Interviewer: An aspartate on one of the target's helices sits within reach of a whole loop of our nanobody. The target is a thiamine-binding protein domain-containing protein from an Acidimicrobiia bacterium, possibly just one domain of it.

The target sequence is: MGIVHIEFFVEPFSEGSPGPHVEAAIAAFEDLGIATDVGPFATTAAGEPERLAQAVAVMIRDATQAGATRIALRLERPGLEPPDAPARAGDE

The starting nanobody is: EVQLLESGGGLVQPGGSLRLSCAASGRIKDILFMAWFRQAPGKERELVSEIRYSGRKNYADSVKGRFTISRDNSKNTLYLQMNSLKPEDTAVYYCNAFIFSDSVLADYWGQGTLVTVSS

Predicted structure:
Amino acid sequence: MGIVHIEFFVEPFSEGSPGPHVEAAIAAFEDLGIATDVGPFATTAAGEPERLAQAVAVMIRDATQAGATRIALRLERPGLEPPDAPARAGDE
Amino acid sequence: EVQLLESGGGLVQPGGSLRLSCAASGRIKDILFMAWFRQAPGKERELVSEIRYSGRKNYADSVKGRFTISRDNSKNTLYLQMNSLKPEDTAVYYCNAFIFSDSVLADYWGQGTLVTVSS
Repeated sequence: MGIVHIEFFVEPFSEGSPGPHVEAAIAAFEDLGIATDVGPFATTAAGEPERLAQAVAVMIRDATQAGATRIALRLERPGLEPPDAPARAGDE
Repeated sequence: EVQLLESGGGLVQPGGSLRLSCAASGRIKDILFMAWFRQAPGKERELVSEIRYSGRKNYADSVKGRFTISRDNSKNTLYLQMNSLKPEDTAVYYCNAFIFSDSVLADYWGQGTLVTVSS
């Protein structure tokens, strides 16, 4: 099984002042040894599918207990083109 | 099946000490965290202390400096060393763990062990 990428977003979100629910979501991944890259409104991480599933389960529990009202997430395998992706122009 | 078994409760005088143990058994792939909760009569259950997968520990304010949580990963066993016990520590103490077993990730709870602190 290959490496999977995850992007997640936790609400409510206040720029510059993340609440305990946002901190809990990030900590869920980092406590399991999964490094996160915290962006302006979403956080990304990568790992084996089973390990990410564990981290997501911890995130859901901890972030909701700490006040999250919405958690959005997206998982994808890197390097696969969508079936409809246009060909690159002019390079070849 | 995953089970949590607590031990070490009892009657102790104020200022005394007890050590609680919680052994996790069954098919366990990972323990994502373990914790102690307590419930006094007529009160809501409250978190006493937890230890996260990484080993990070958290304590309720009411027990900081008096209680120490630890674990032995080779035995899947959680401990709570309770020192300087006070009457307000009287409660049923519950072990809780968030465990990945085979294909299931779930909360598990022990049956509880009674701690009574009284003269």

What surrounds that aspartate?

Designer: It is D31, on a helical face that includes the target's charged E50, R51, R61 and D62, polar Q54, and nonpolar L32, A57 and V58. Every structure and outcome here is a model's prediction, with no binding measurements behind it. Numbering runs sequentially along each chain, without an antibody scheme. Mutations are always in the nanobody, and each variant is compared with the baseline, the best design so far.

Interviewer: F33 in CDR1 rests against target R61, and L105 in CDR3 against target A57. Is F33L+L105V likely to strengthen binding?

Designer: Yes, likely, and it becomes the baseline. Both smaller side chains keep their partners. In CDR2, R52 gains a salt bridge to target D31 while nearing the like-charged R61, and the backbone hydrogen bonds to D31 rearrange. Less bulk may let the nanobody settle better, though neither mutation can claim the credit alone.

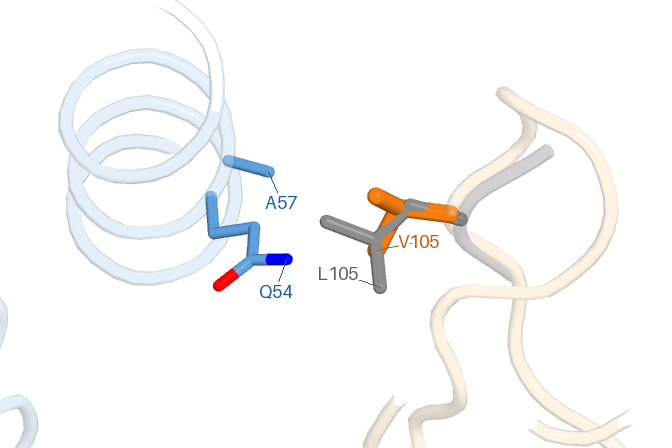
L105V beside target Q54 and A57, with the old side chain gray, the new one orange and target residues blue. Throughout, dashed lines are the polar contacts of just the one model drawn; the text goes by what most predictions agree on, which may be fewer bonds.

Interviewer: L33 touches target R61, and R52 bridges target D31 and D62. Which way does L33F+R52K shift affinity?

Designer: Downward; affinity likely drops. The model cannot place this variant reliably. The starting design accommodates F33, so I suspect the lysine, which may not span both carboxylates as arginine's broad guanidinium does.

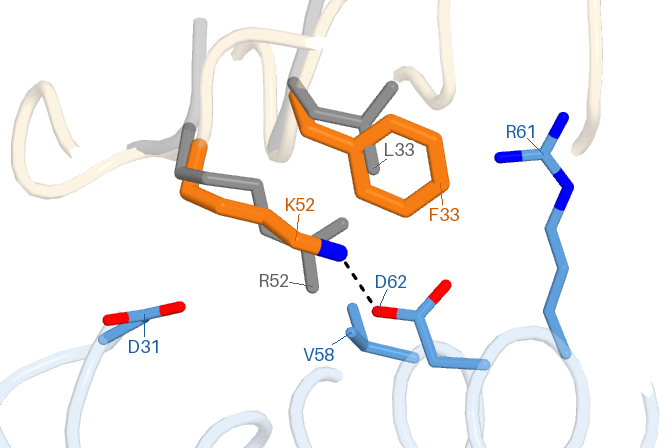
R52K and L33F with target D31, V58, R61 and D62.

Interviewer: R56 in CDR2 pairs with target D31, and D107 in CDR3 with target R61. Any binding benefit from R56Y+D107R?

Designer: None. It's a large predicted liability, with no dependable pose. Both salt-bridging charges are replaced, and an arginine at 107 would probably repel R61.

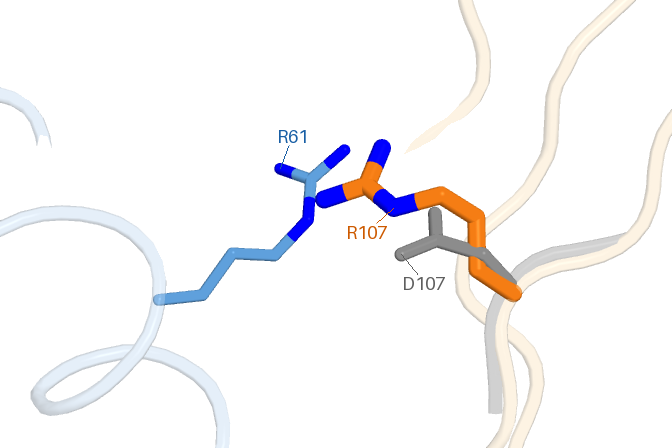
D107R near target R61, laid onto the baseline's pose.

Interviewer: R52 and R56 both reach target D31, and R52 also reaches D62. Is R52P+R56Y likely to strengthen binding?

Designer: No, it probably weakens it greatly, and the placement becomes uncertain. Neither replacement offers those acids a positive charge, and proline may also distort the loop.

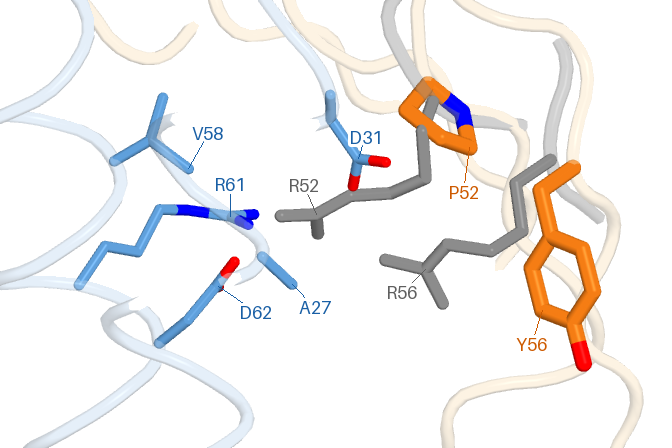
R52P and R56Y on the baseline's pose, with target A27, D31, V58, R61 and D62.

Interviewer: In CDR1, K29 pairs with target E50, and the nanobody's L32 lies against target Q54 and V58. Which way does K29R+L32T move affinity?

Designer: Neither direction; affinity is likely about unchanged, so the baseline stays. R29 only grazes E50. T32 leaves V58, touches the target's L32 and hydrogen-bonds to Q54. V105 also reaches Q54, while D107 loses its bridge to target R61. The gains and losses may cancel.

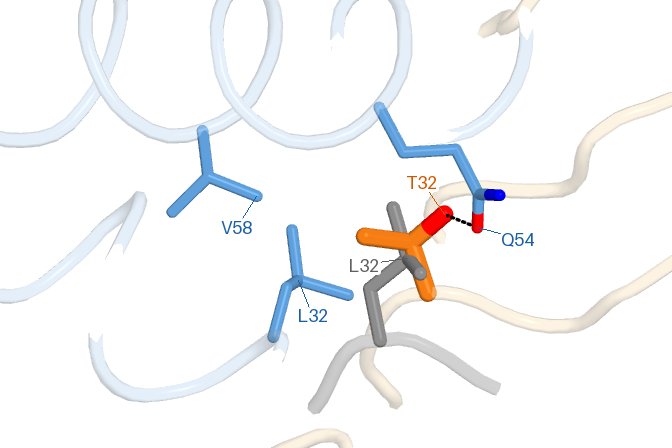
L32T with the target's L32, Q54 and V58.

Interviewer: S54 in CDR2 hydrogen-bonds to target D31, including backbone to backbone, and R56 forms a salt bridge with it. Any benefit from S54N+R56W?

Designer: None; the prediction is much worse, and no convincing complex emerges. Larger side chains may crowd the close fit around D31, but their effects can't be separated.

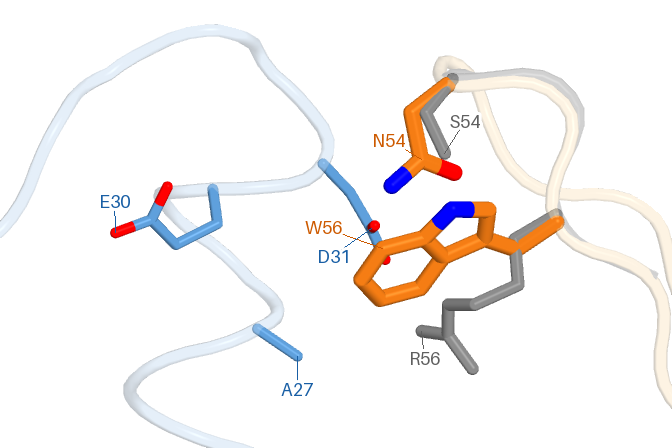
S54N and R56W on the baseline's pose, near target A27, E30 and D31.

Interviewer: F100 in CDR3 leans on target E50 and Q54. Is F100W likely to strengthen binding?

Designer: No, probably neutral, and we keep phenylalanine. Tryptophan touches target A53 and Q54 instead, apparently trading one modest contact for another.

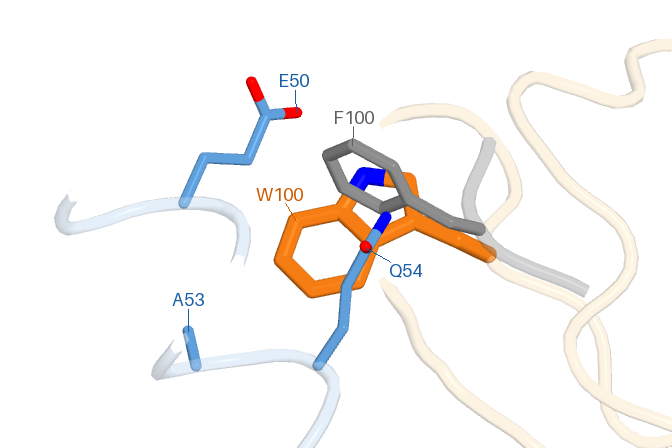
F100W with target E50, A53 and Q54.

Interviewer: L33 sits against target R61. Predict the direction of affinity with L33V.

Designer: Upward; affinity likely rises, and this is the new baseline. V33 hardly reaches R61, while the nanobody's D30 gains a hydrogen bond to target Q54 and loses its bridge to target R51. Those contacts don't clearly explain the gain. Perhaps a shorter side chain leaves R61 more room.

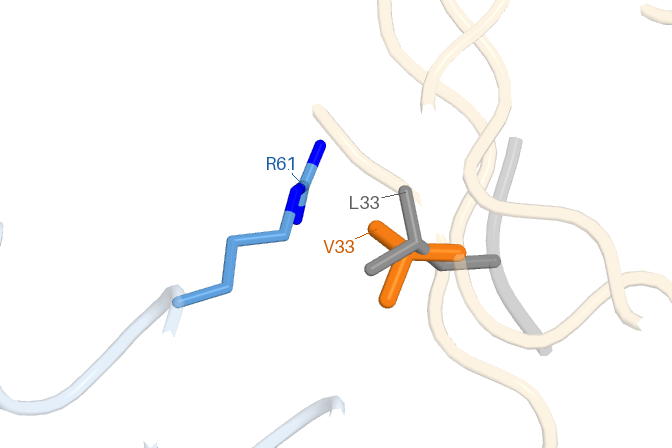
L33V beside target R61.

Interviewer: R56 pairs with target D31, and F100 contacts target E50 and Q54. Any binding benefit from R56K+F100D?

Designer: Yes, a large predicted benefit, and both mutations join the baseline. K56 makes no lasting contact, D100 hydrogen-bonds to Q54, and D30 regains its bridge to target R51. The salt bridge from 56 thus looks dispensable here. A polar group may suit Q54 better than a ring does, although this pair can't tell us which mutation helps.

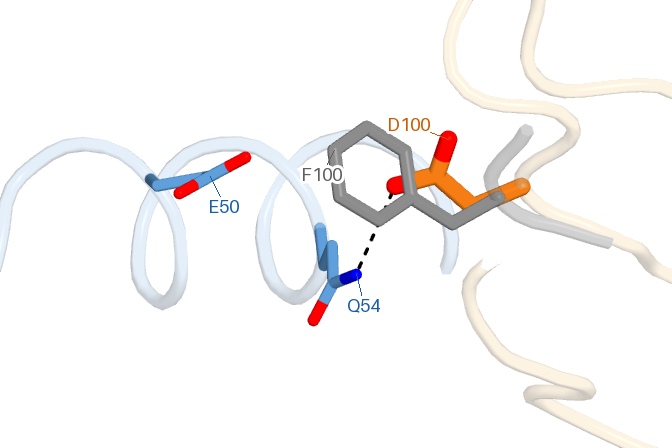
F100D with target E50 and Q54.

Interviewer: K29 forms a salt bridge with target E50, and D107 with target R61. Is K29R+D107M likely to strengthen binding?

Designer: No, it probably weakens it sharply. R29 keeps its bridge, but M107 finds no regular partner. Target R61 loses a hydrogen bond from the nanobody's N96 and pairs with the nanobody's own E50, and S54 loses its backbone bond to target D31. Removing the acid at 107 is the likelier cause, though it isn't isolated.

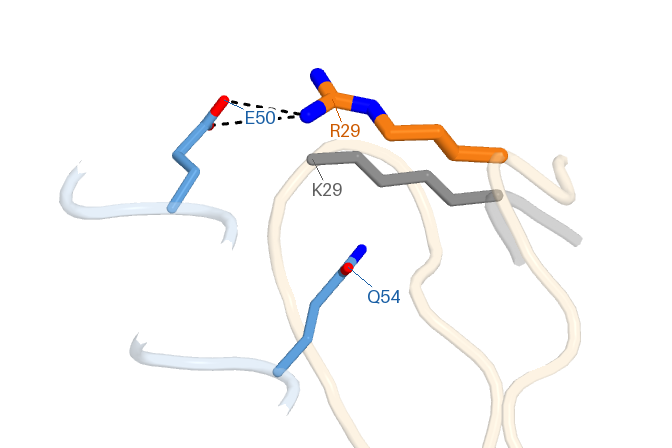
K29R with target E50 and Q54.

Interviewer: R52 bridges target D31 and D62, while S54 hydrogen-bonds to D31. Where does R52G+S54G send affinity?

Designer: Downward; it likely drops steeply, and the model settles on no trustworthy arrangement. Glycines remove both the charge and the hydroxyl that meet D31, and may loosen the loop.

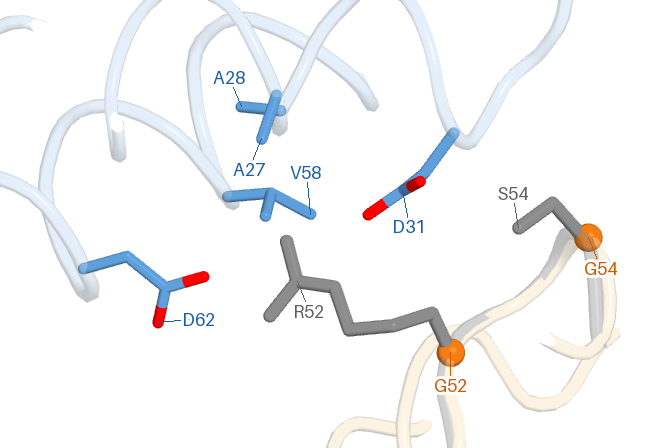
R52G and S54G on the baseline's pose, with target A27, A28, D31, V58 and D62.

Interviewer: V105 touches target A57, and R52 pairs with target D31 and D62. Any benefit from R52H+V105M?

Designer: None. It's predicted to be a major liability. M105 spreads across target A53, Q54 and A57, but H52 touches D31 without any salt bridge, and S54 loses a hydrogen bond there. The wider packing apparently can't replace the lost charge pairing.

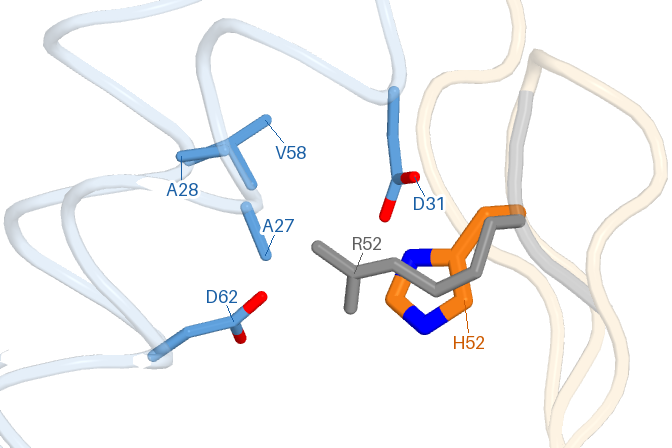
R52H with target A27, A28, D31, V58 and D62.

Interviewer: Next to R52 and its salt bridges, Y53 lies against the target's L32 and hydrogen-bonds to target R51. Is R52H+Y53N likely to strengthen binding?

Designer: No, it probably weakens it severely, leaving the pose in doubt. Besides the lost charge at 52, asparagine probably lacks the reach and nonpolar surface for tyrosine's two roles.

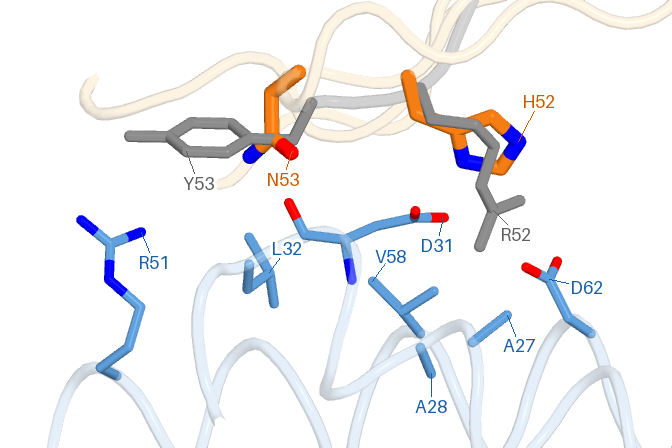
R52H and Y53N on the baseline's pose, with target A27, A28, D31, L32, R51, V58 and D62.

Interviewer: Take those same residues, R52 at the target's acids and Y53 at its L32 and R51. Which direction for R52Y+Y53A?

Designer: Downward; affinity likely falls a long way, again without a reliable placement. Tyrosine at 52 can't form salt bridges, and alanine removes the ring at 53. Since R52 changes too, Y53's own worth remains uncertain.

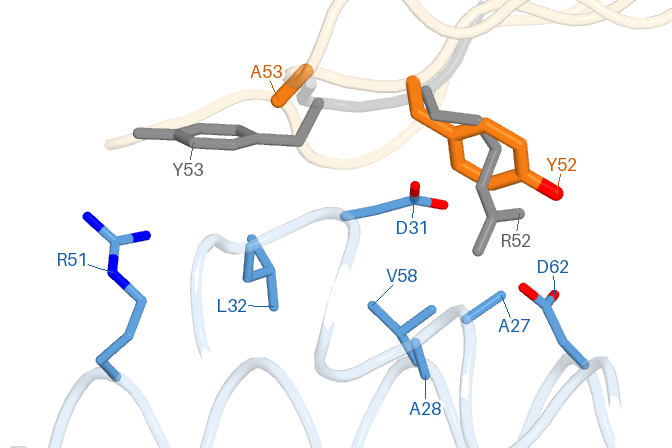
R52Y and Y53A on the baseline's pose, with target A27, A28, D31, L32, R51, V58 and D62.

Interviewer: S54 hydrogen-bonds to target D31, and N96 in CDR3 to target R61. Any benefit from S54N+N96G?

Designer: None; a heavy loss is predicted, and the docking is uncertain. Both variants carrying N54 fare badly, which suggests serine's small size matters, but each has another mutation. Here glycine also removes a partner for R61.

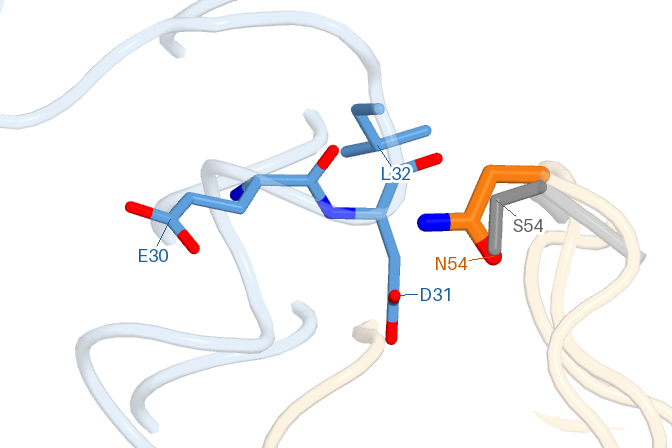
S54N on the baseline's pose, near target E30, D31 and L32.

Interviewer: With R52 bridging target D31 and D62, is R52H alone likely to strengthen binding?

Designer: No, it probably weakens it greatly. Histidine still touches D31, but the salt bridges disappear, along with S54's backbone bond to D31. This isolates position 52: a shorter, mostly neutral side chain seems unable to do arginine's job.

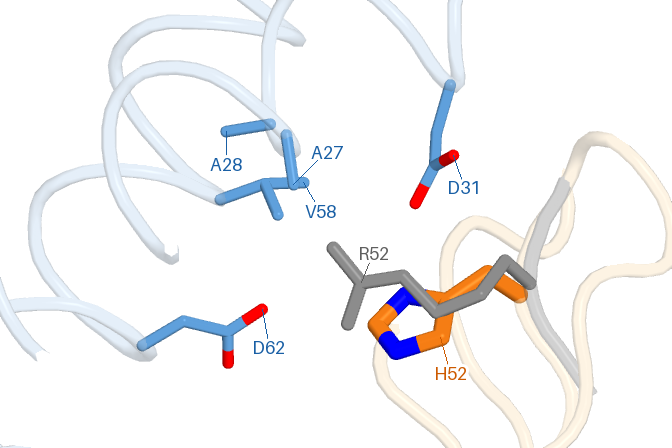
R52H among target A27, A28, D31, V58 and D62.

Interviewer: K29 pairs with target E50, while D30 pairs with target R51 and hydrogen-bonds to Q54. Which way does K29R+D30W shift affinity?

Designer: Downward; a large drop is expected. R29 only brushes E50 and Q54, and W30 rests on R51 and Q54 without aspartate's polar bonds. Y53 loses its hydrogen bond to R51, and S54 its backbone bond to target D31. R29 appears in a neutral variant earlier, so I suspect the tryptophan more.

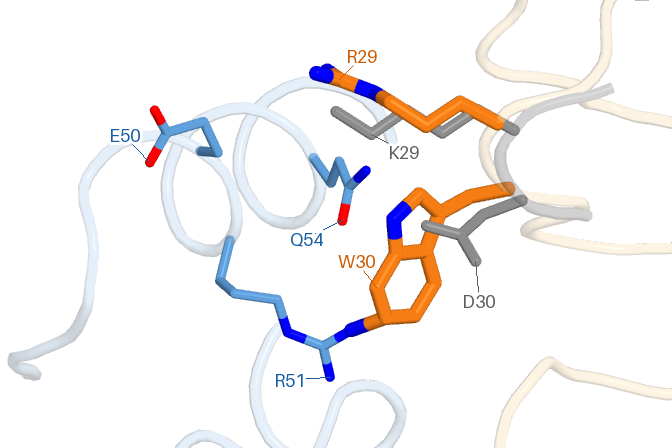
D30W and K29R with target E50, R51 and Q54.

Interviewer: D100 hydrogen-bonds to target Q54. Any binding benefit from D100L?

Designer: None. It's a large predicted liability. Leucine makes only faint contact with Q54, and D30's hydrogen bond to that glutamine goes too. This single mutation supports the idea that Q54 prefers a polar partner at 100.

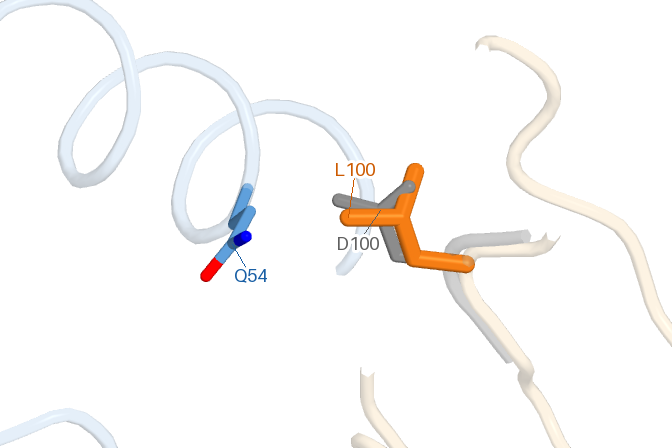
D100L beside target Q54.

Interviewer: Which design comes out best overall?

Designer: The one carrying F33V+R56K+F100D+L105V. It is predicted to bind far better than the start, with a confidently modelled interface.

Its sequence is: EVQLLESGGGLVQPGGSLRLSCAASGRIKDILVMAWFRQAPGKERELVSEIRYSGKKNYADSVKGRFTISRDNSKNTLYLQMNSLKPEDTAVYYCNAFIDSDSVVADYWGQGTLVTVSS

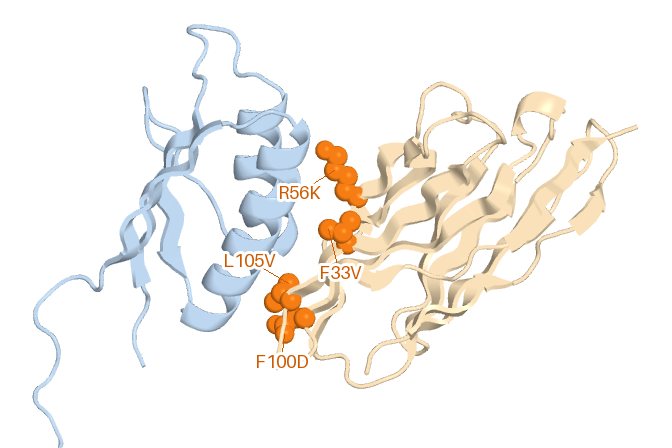
The final complex, with the target pale blue, the nanobody pale orange and the side chains that differ from the start as orange spheres.

Interviewer: What does this target want from a binder?

Designer: The predictions favor arginine at 52 spanning target D31 and D62, with a small hydrogen-bonding serine at 54 and tyrosine at 53 against the target's L32 and R51. They favor complementary charges elsewhere: K29 for target E50, D30 for target R51, and D107, helped by N96, for target R61. Target Q54 suits hydrogen-bond acceptors at 30 and 100. The nanobody's L32, F98 and V105 cover the nonpolar patch at target A57 and V58, and a compact valine is preferred at 33.

The clearest things to avoid are replacing R52 and putting a hydrophobic side chain at 100. Bulk at 30 or 54, aromatics at 56 and losing the acid at 107 also look unfavorable, though that evidence comes only from paired mutations.